The target is an endonuclease with the sequence: MKGSYLLLIELKENKKIKVGKLSKLFFKKGFYIYIGSAMNNLEKRISRHLRKNKKFHWHIDYFLQNAEILEVYLKENTIKEECKIANIFEEKLEKIHGFGCSDCKCTSHLFYGKKVDILDLISKIDMTKAYYTF

The starting minibinder has the sequence: MKKKYVLLVVEKNENGGAFIIMFYANPDEIVIKVIADIDKPISDEEFDRLYKEALKKALKKYRELQ

A model of the two together, with the target as the first chain:
Amino acid sequence: MKGSYLLLIELKENKKIKVGKLSKLFFKKGFYIYIGSAMNNLEKRISRHLRKNKKFHWHIDYFLQNAEILEVYLKENTIKEECKIANIFEEKLEKIHGFGCSDCKCTSHLFYGKKVDILDLISKIDMTKAYYTF
Amino acid sequence: MKKKYVLLVVEKNENGGAFIIMFYANPDEIVIKVIADIDKPISDEEFDRLYKEALKKALKKYRELQ
């Protein structure tokens, strides 16, 4: 499948996290939403985010070592919509500047806010919630 | 998701462990199910057994989605 995805993430404590080659960034306890796309294999990309044992390549890899994925949302498409979706979140949420967007025009793919506000914004996007189970 | 499908992602980790996850869609829902998440070395025989079990589960799920 090709498409876009969202990760609803919880950070259970305030943390300074070294993100790739950036300096340590401070992250507040609470809820985050991450936006990504996979134009090769969406399922393999999501599987990689859910797997803890991996080499770190992206900013999100470092963040996820310290945080828990709560929910996954999917949209099958052939067009990169990351920045369009990011603009929706930027209107109400605090952006983590420069996170995950070194090769695109938007300023961040990771946002912080109240869970209720994040879920309300997700409901305005045409995405399918995936039920994560063991 | 407009099609019924089942997909396995099968990984042998660099540490010799395994990560196996099944995606399936019934037209109204998407499910992501972790079949195996082993973060320690396992033998090739143990990996093959896990893979065969995952394949059986995937085939059973595919038939159920008729």

All structures of the binder with its target are models, and every binding outcome is predicted from them rather than measured.

The first mutant carries E11K in the binder's first strand, where Glu11 only grazes target Lys44 and Arg51. The mutation is computed to be neutral and is not kept. Lys11 rests against target Arg51, and repulsion between the two positive charges may cancel any benefit of the closer contact.

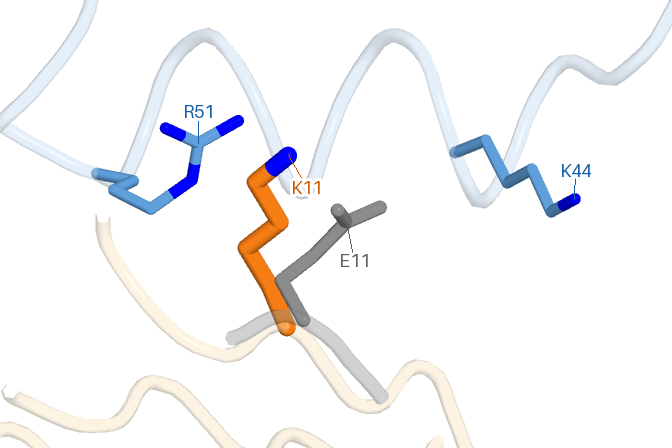
E11K near target Lys44 and Arg51, with the old side chain in gray, the new one in orange and target residues in blue. In every panel, a dashed line is a polar contact in that particular model; the text counts only contacts that most of the models share.

K33T alters the third strand, where binder Lys33 lies against target Thr133 and Phe134. Affinity is expected to stay about the same, so Lys33 remains. The threonine forms a hydrogen bond to target Thr133, which may compensate for the packing lost with the longer side chain.

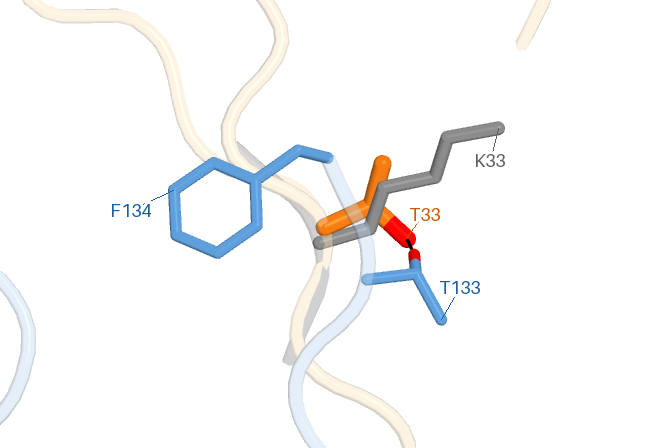
K33T beside target Thr133 and Phe134.

In the second strand, F19L replaces a ring that contacts target Ser47, Leu50 and Arg51. This mutation is computed to be neutral and is set aside. Leu19 still reaches Ser47 and Arg51, while binder Ile21 takes over the contact with Leu50, suggesting that a smaller hydrophobic residue suffices here.

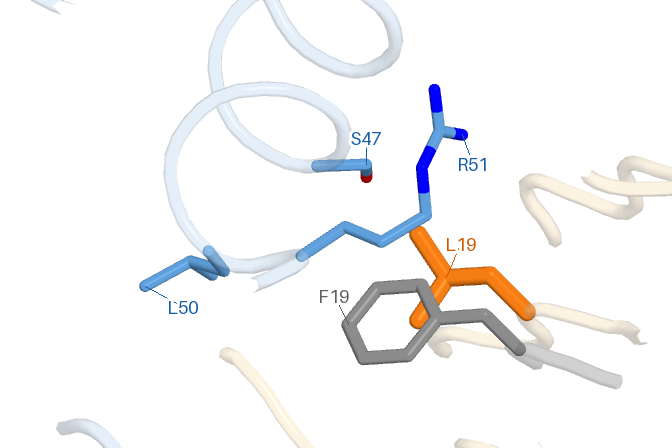
F19L with target Ser47, Leu50 and Arg51.

I32Q changes a third-strand residue that packs against target Val72, Ala130 and Tyr132 and makes backbone hydrogen bonds with target Tyr131 and Thr133. It is computed to be strongly unfavorable and is discarded. The mutant cannot be placed reliably on the target. A polar amide is probably ill suited to the largely nonpolar surface beside the paired strands.

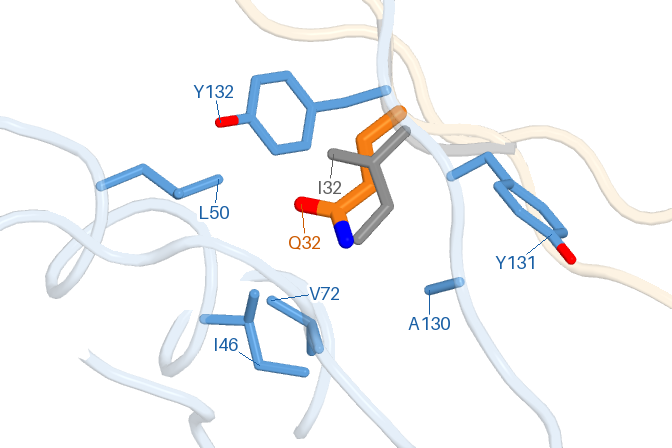
I32Q among target Ile46, Leu50, Val72, Ala130, Tyr131 and Tyr132.

Binder Ile21, which touches target Ser47 from the second strand, becomes glutamine in I21Q. The mutation is expected to reduce affinity sharply and is not retained. No dependable binding mode emerges. The original contact hardly explains so large an effect, though isoleucine may also support the binder's sheet, as branched hydrophobic residues often do.

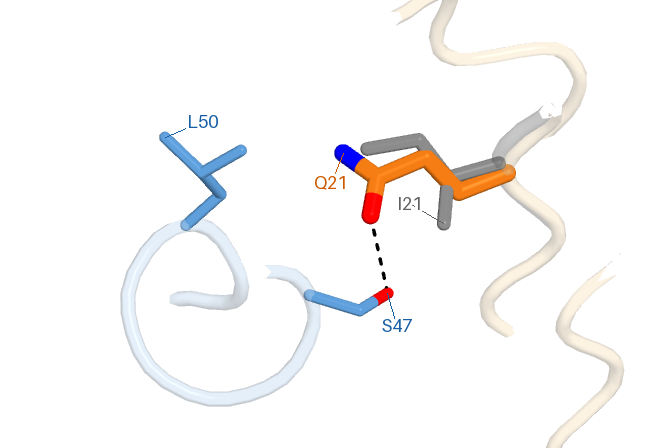
I21Q near target Ser47 and Leu50.

The next mutant combines I21M and F23Y in the second strand, where Ile21 meets target Ser47 and Phe23 meets target Glu43 and Ile46. Together they leave predicted affinity essentially unchanged, and neither is kept. The binder shifts, bringing Met21 against target Glu43 and Tyr23 against target Met1. New interactions with target Lys44, including a salt bridge from binder Glu11, may offset those lost by the binder's own Met1 and Tyr5.

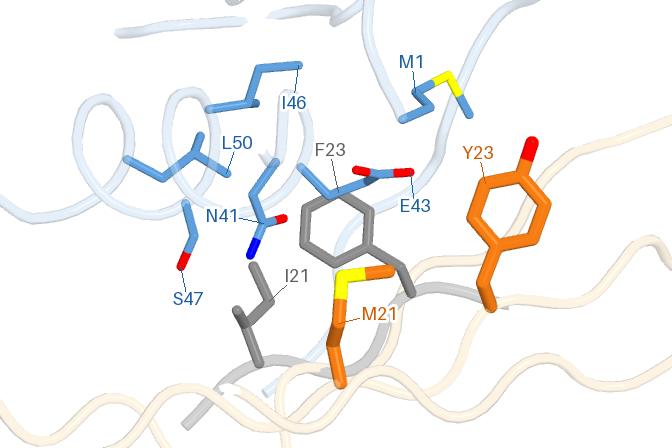
I21M and F23Y with target Met1, Asn41, Glu43, Ile46, Ser47 and Leu50.

I32G removes the binder side chain that sits against target Val72, Ala130 and Tyr132. A large reduction in affinity is expected, and Ile32 stays. The model yields no trustworthy arrangement of the complex. Glycine can still form backbone hydrogen bonds, but it offers no side-chain packing, and its flexibility probably weakens the strand pairing.

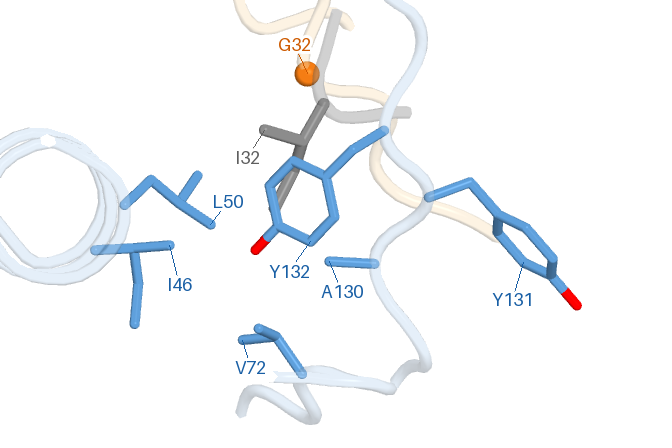
I32G among target Ile46, Leu50, Val72, Ala130, Tyr131 and Tyr132.

I21S and E29W together replace binder Ile21, next to target Ser47, and the loop residue Glu29, next to target Tyr131. The pair is computed to be highly unfavorable and is dropped. The binder's position becomes uncertain. Neither mutation is isolated, although the result with I21Q makes a polar residue at position 21 a plausible cause.

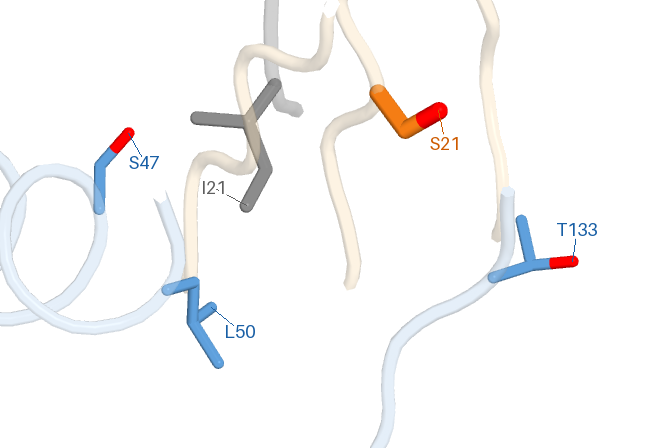
I21S with target Ser47, Leu50 and Thr133.

N13Y and E14K alter first-strand Asn13, which brushes target Arg51 and Asn53, and the adjoining loop residue Glu14, which contacts target Lys55. The combination is computed to be neutral and is not adopted. Tyr13 packs more fully against Arg51 and Asn53, but Lys14 puts a positive charge near Lys55, so the two effects may cancel.

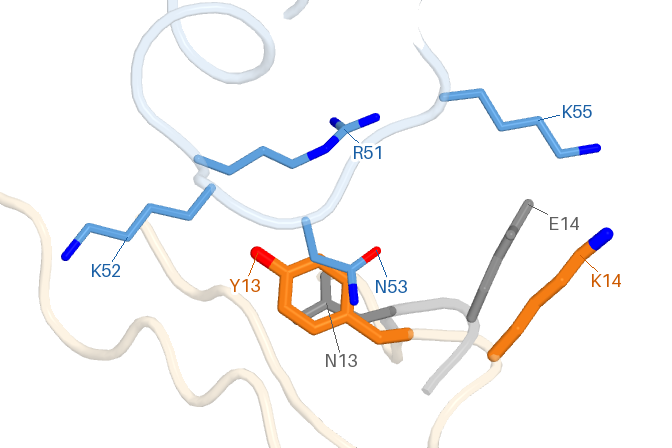
N13Y and E14K beside target Arg51, Lys52, Asn53 and Lys55.

V31W enlarges a third-strand residue that makes only marginal contact with target Tyr131 and Thr133. Little change in affinity is expected, and valine is retained. Trp31 lies against Tyr131, while binder Lys33 loses its contact with Thr133, apparently an even exchange.

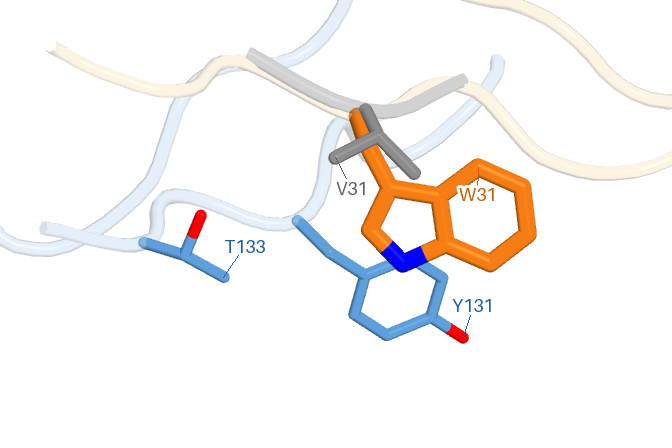
V31W next to target Tyr131 and Thr133.

F19E puts a carboxylate where binder Phe19 covers target Ser47, Leu50 and Arg51. It is expected to reduce affinity greatly and is rejected. No reliable complex is obtained. Although glutamate could in principle pair with Arg51, the tolerance of leucine suggests that this position depends on hydrophobic packing.

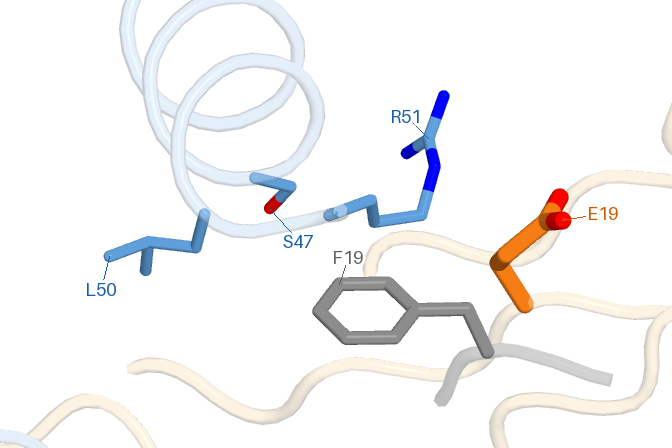
F19E with target Ser47, Leu50 and Arg51.

With I32L, an isomer replaces the binder isoleucine that contacts target Val72, Ala130 and Tyr132. The mutation is computed to be neutral, and the starting sequence remains the best design so far. Leu32 preserves the backbone pairing and touches target Leu50, Val72, Tyr131 and Tyr132. Set beside glutamine and glycine, this suggests that position 32 needs hydrophobic bulk but allows some variation in shape.

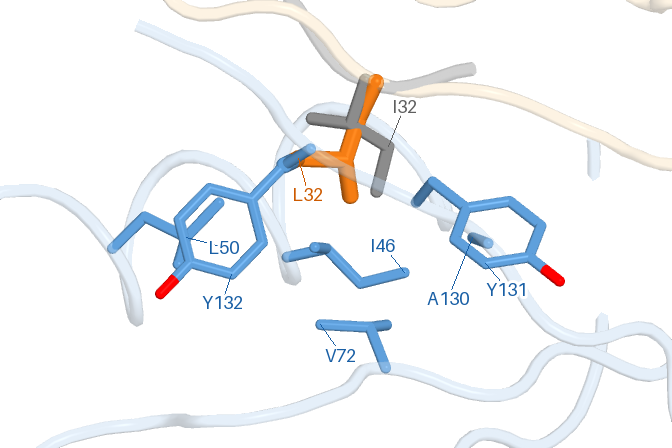
I32L among target Ile46, Leu50, Val72, Ala130, Tyr131 and Tyr132.

E29G removes the binder loop side chain that leans on target Tyr131. Predicted affinity is about the same, and the mutation is not taken forward. Gly29 has no persistent contact with the target, and binder Lys33 loses touch with target Thr133. These contacts appear to contribute little in this design.

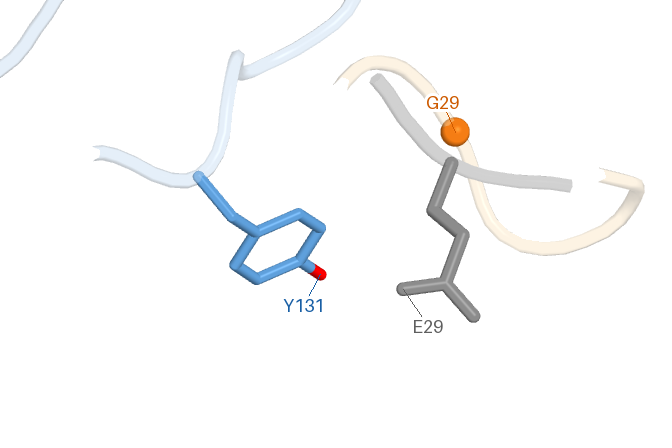
E29G beside target Tyr131.

L7K and N13M both fall in the first strand, where Leu7 contacts target Glu43 and Asn13 lightly touches target Arg51 and Asn53. The pair is expected to enhance affinity, and this mutant becomes the best design so far. Lys7 keeps the packing against Glu43 and adds a salt bridge to it, along with a hydrogen bond to target Asn41. Met13 settles against Arg51 and Asn53. Charge pairing and fuller packing could each help, but their contributions cannot be separated.

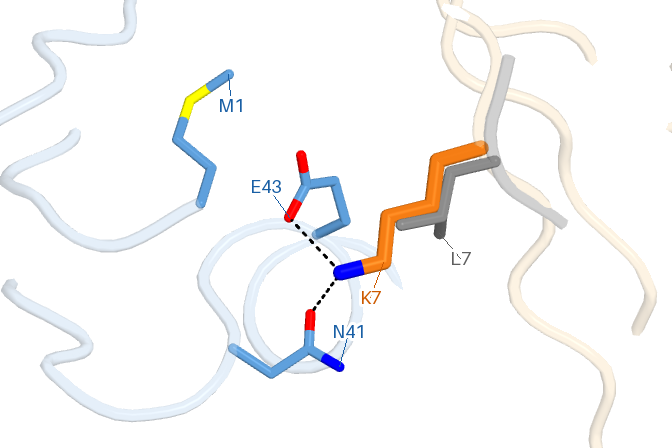
L7K with target Met1, Asn41 and Glu43.

On this background, F23Y adds a hydroxyl to the binder ring that contacts target Glu43 and Ile46. The mutation is computed to be unfavorable and is not kept. The binder moves, and Tyr23 lies against target Met1 and Glu43. Binder Lys3 loses a salt bridge to target Glu76, and Glu11 replaces Lys7 as the binder's hydrogen-bond partner for target Asn41. The new contacts seem insufficient to repay those lost.

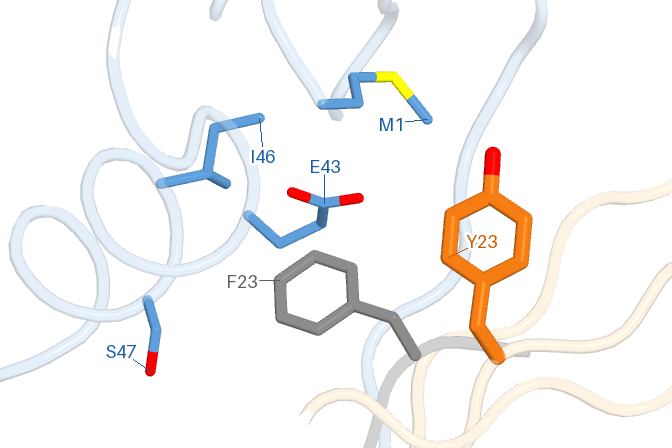
F23Y with target Met1, Glu43, Ile46 and Ser47.

F23R instead introduces a positive charge where binder Phe23 meets target Glu43 and Ile46. It is computed to be favorable and joins L7K and N13M in the best design so far. Arg23 touches target Met1 and forms a salt bridge with Glu43. The binder shifts, and its Glu11 gains a hydrogen bond to target Asn41 and a salt bridge to target Lys44. Binder Lys3 and Lys7 lose the same interactions as with tyrosine, so the new salt bridges probably account for the difference.

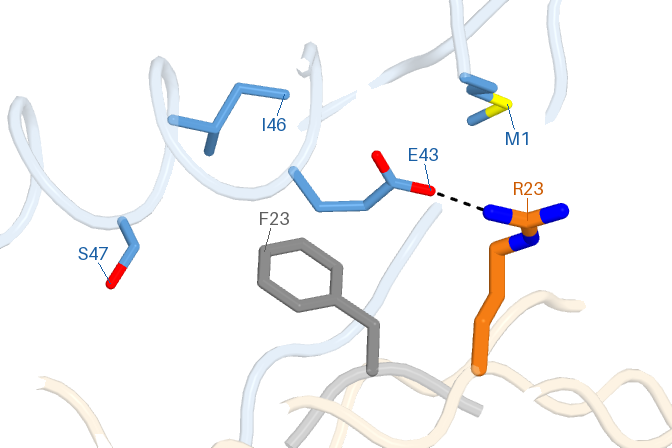
F23R with target Met1, Glu43, Ile46 and Ser47.

R23Y and V31W replace binder Arg23, which touches target Met1 and pairs with target Glu43, and binder Val31, which skims target Tyr131 and Thr133. The combination is expected to reduce affinity and is discarded. In a shifted complex, Tyr23 packs against target Glu43 and Ile46 and hydrogen-bonds to Ser47 and the Glu43 backbone, while Trp31 meets target Tyr131. The salt bridges from binder positions 23 and 11 disappear. Since V31W alone is neutral on the starting design, losing arginine is the likelier cause.

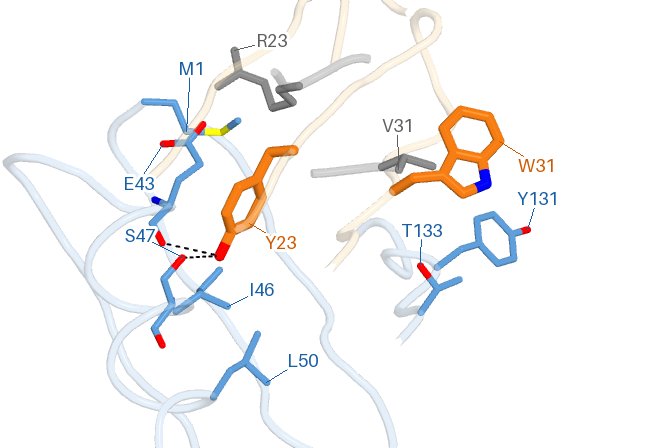
R23Y and V31W with target Met1, Glu43, Ile46, Ser47, Tyr131 and Thr133.

E29G is now made in the best design so far, where binder Glu29 both packs against and hydrogen-bonds to target Tyr131. Here it is computed to be favorable and is kept. Gly29 only grazes target Thr128, Lys129 and Tyr131, while binder Asp28 gains packing against Tyr131. Glycine may let the loop adapt to the binder's shifted position, which would explain why the same mutation is neutral in the starting design.

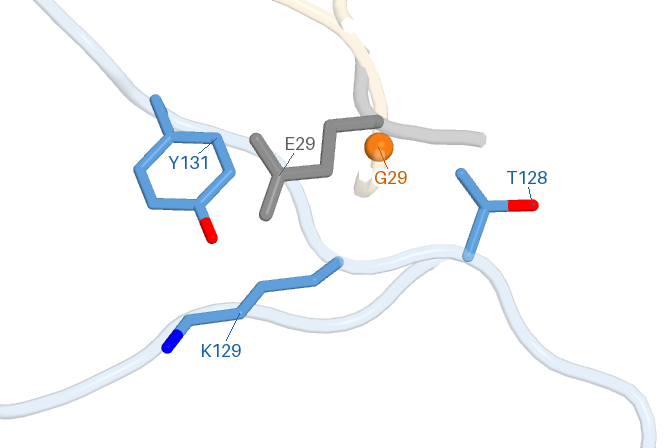
E29G near target Thr128, Lys129 and Tyr131.

The best design overall carries L7K, N13M, F23R and E29G, which together are expected to enhance affinity greatly over the start. Its sequence is: MKKKYVKLVVEKMENGGAFIIMRYANPDGIVIKVIADIDKPISDEEFDRLYKEALKKALKKYRELQ

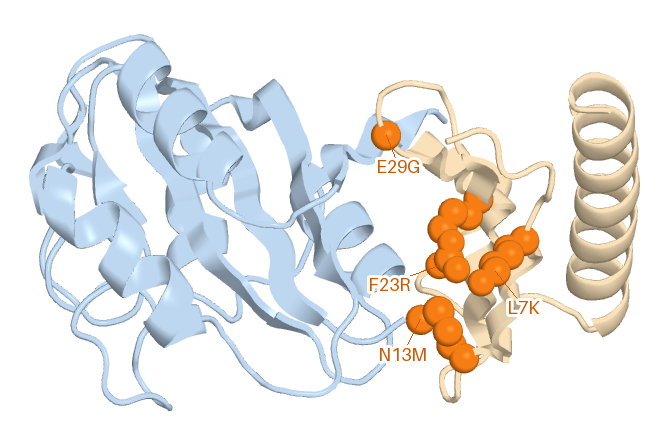
The final complex, with the target in pale blue, the binder in pale orange and the side chains that differ from the start as orange spheres.

The predictions favor a binder that engages two parts of this target, both seen in the confidently modeled final complex. One is the target's C-terminal strand, where binder Ile30, Ile32 and Val34 make backbone hydrogen bonds along target Lys129, Tyr131 and Thr133 and pack against the neighboring side chains. Position 32 calls for a hydrophobic residue such as isoleucine or leucine. Positions 31 and 33 appear more permissive, and glycine at 29 helps in the later background.

The other is the target helix bearing Glu43, Lys44 and Ser47, where the predictions favor hydrophobic residues at binder positions 19 and 21, surrounded by complementary charges. Binder Arg23 pairs with target Glu43, binder Glu11 with target Lys44, and binder Asp37 with target Arg51. Binder Lys7 and Met13 are supported only as a pair: in the final model Met13 rests on target Lys44, while Lys7 is no longer among the main contacts. The changes to avoid are polar or charged residues at binder positions 19, 21 and 32, glycine at 32, and tyrosine in place of the arginine at 23.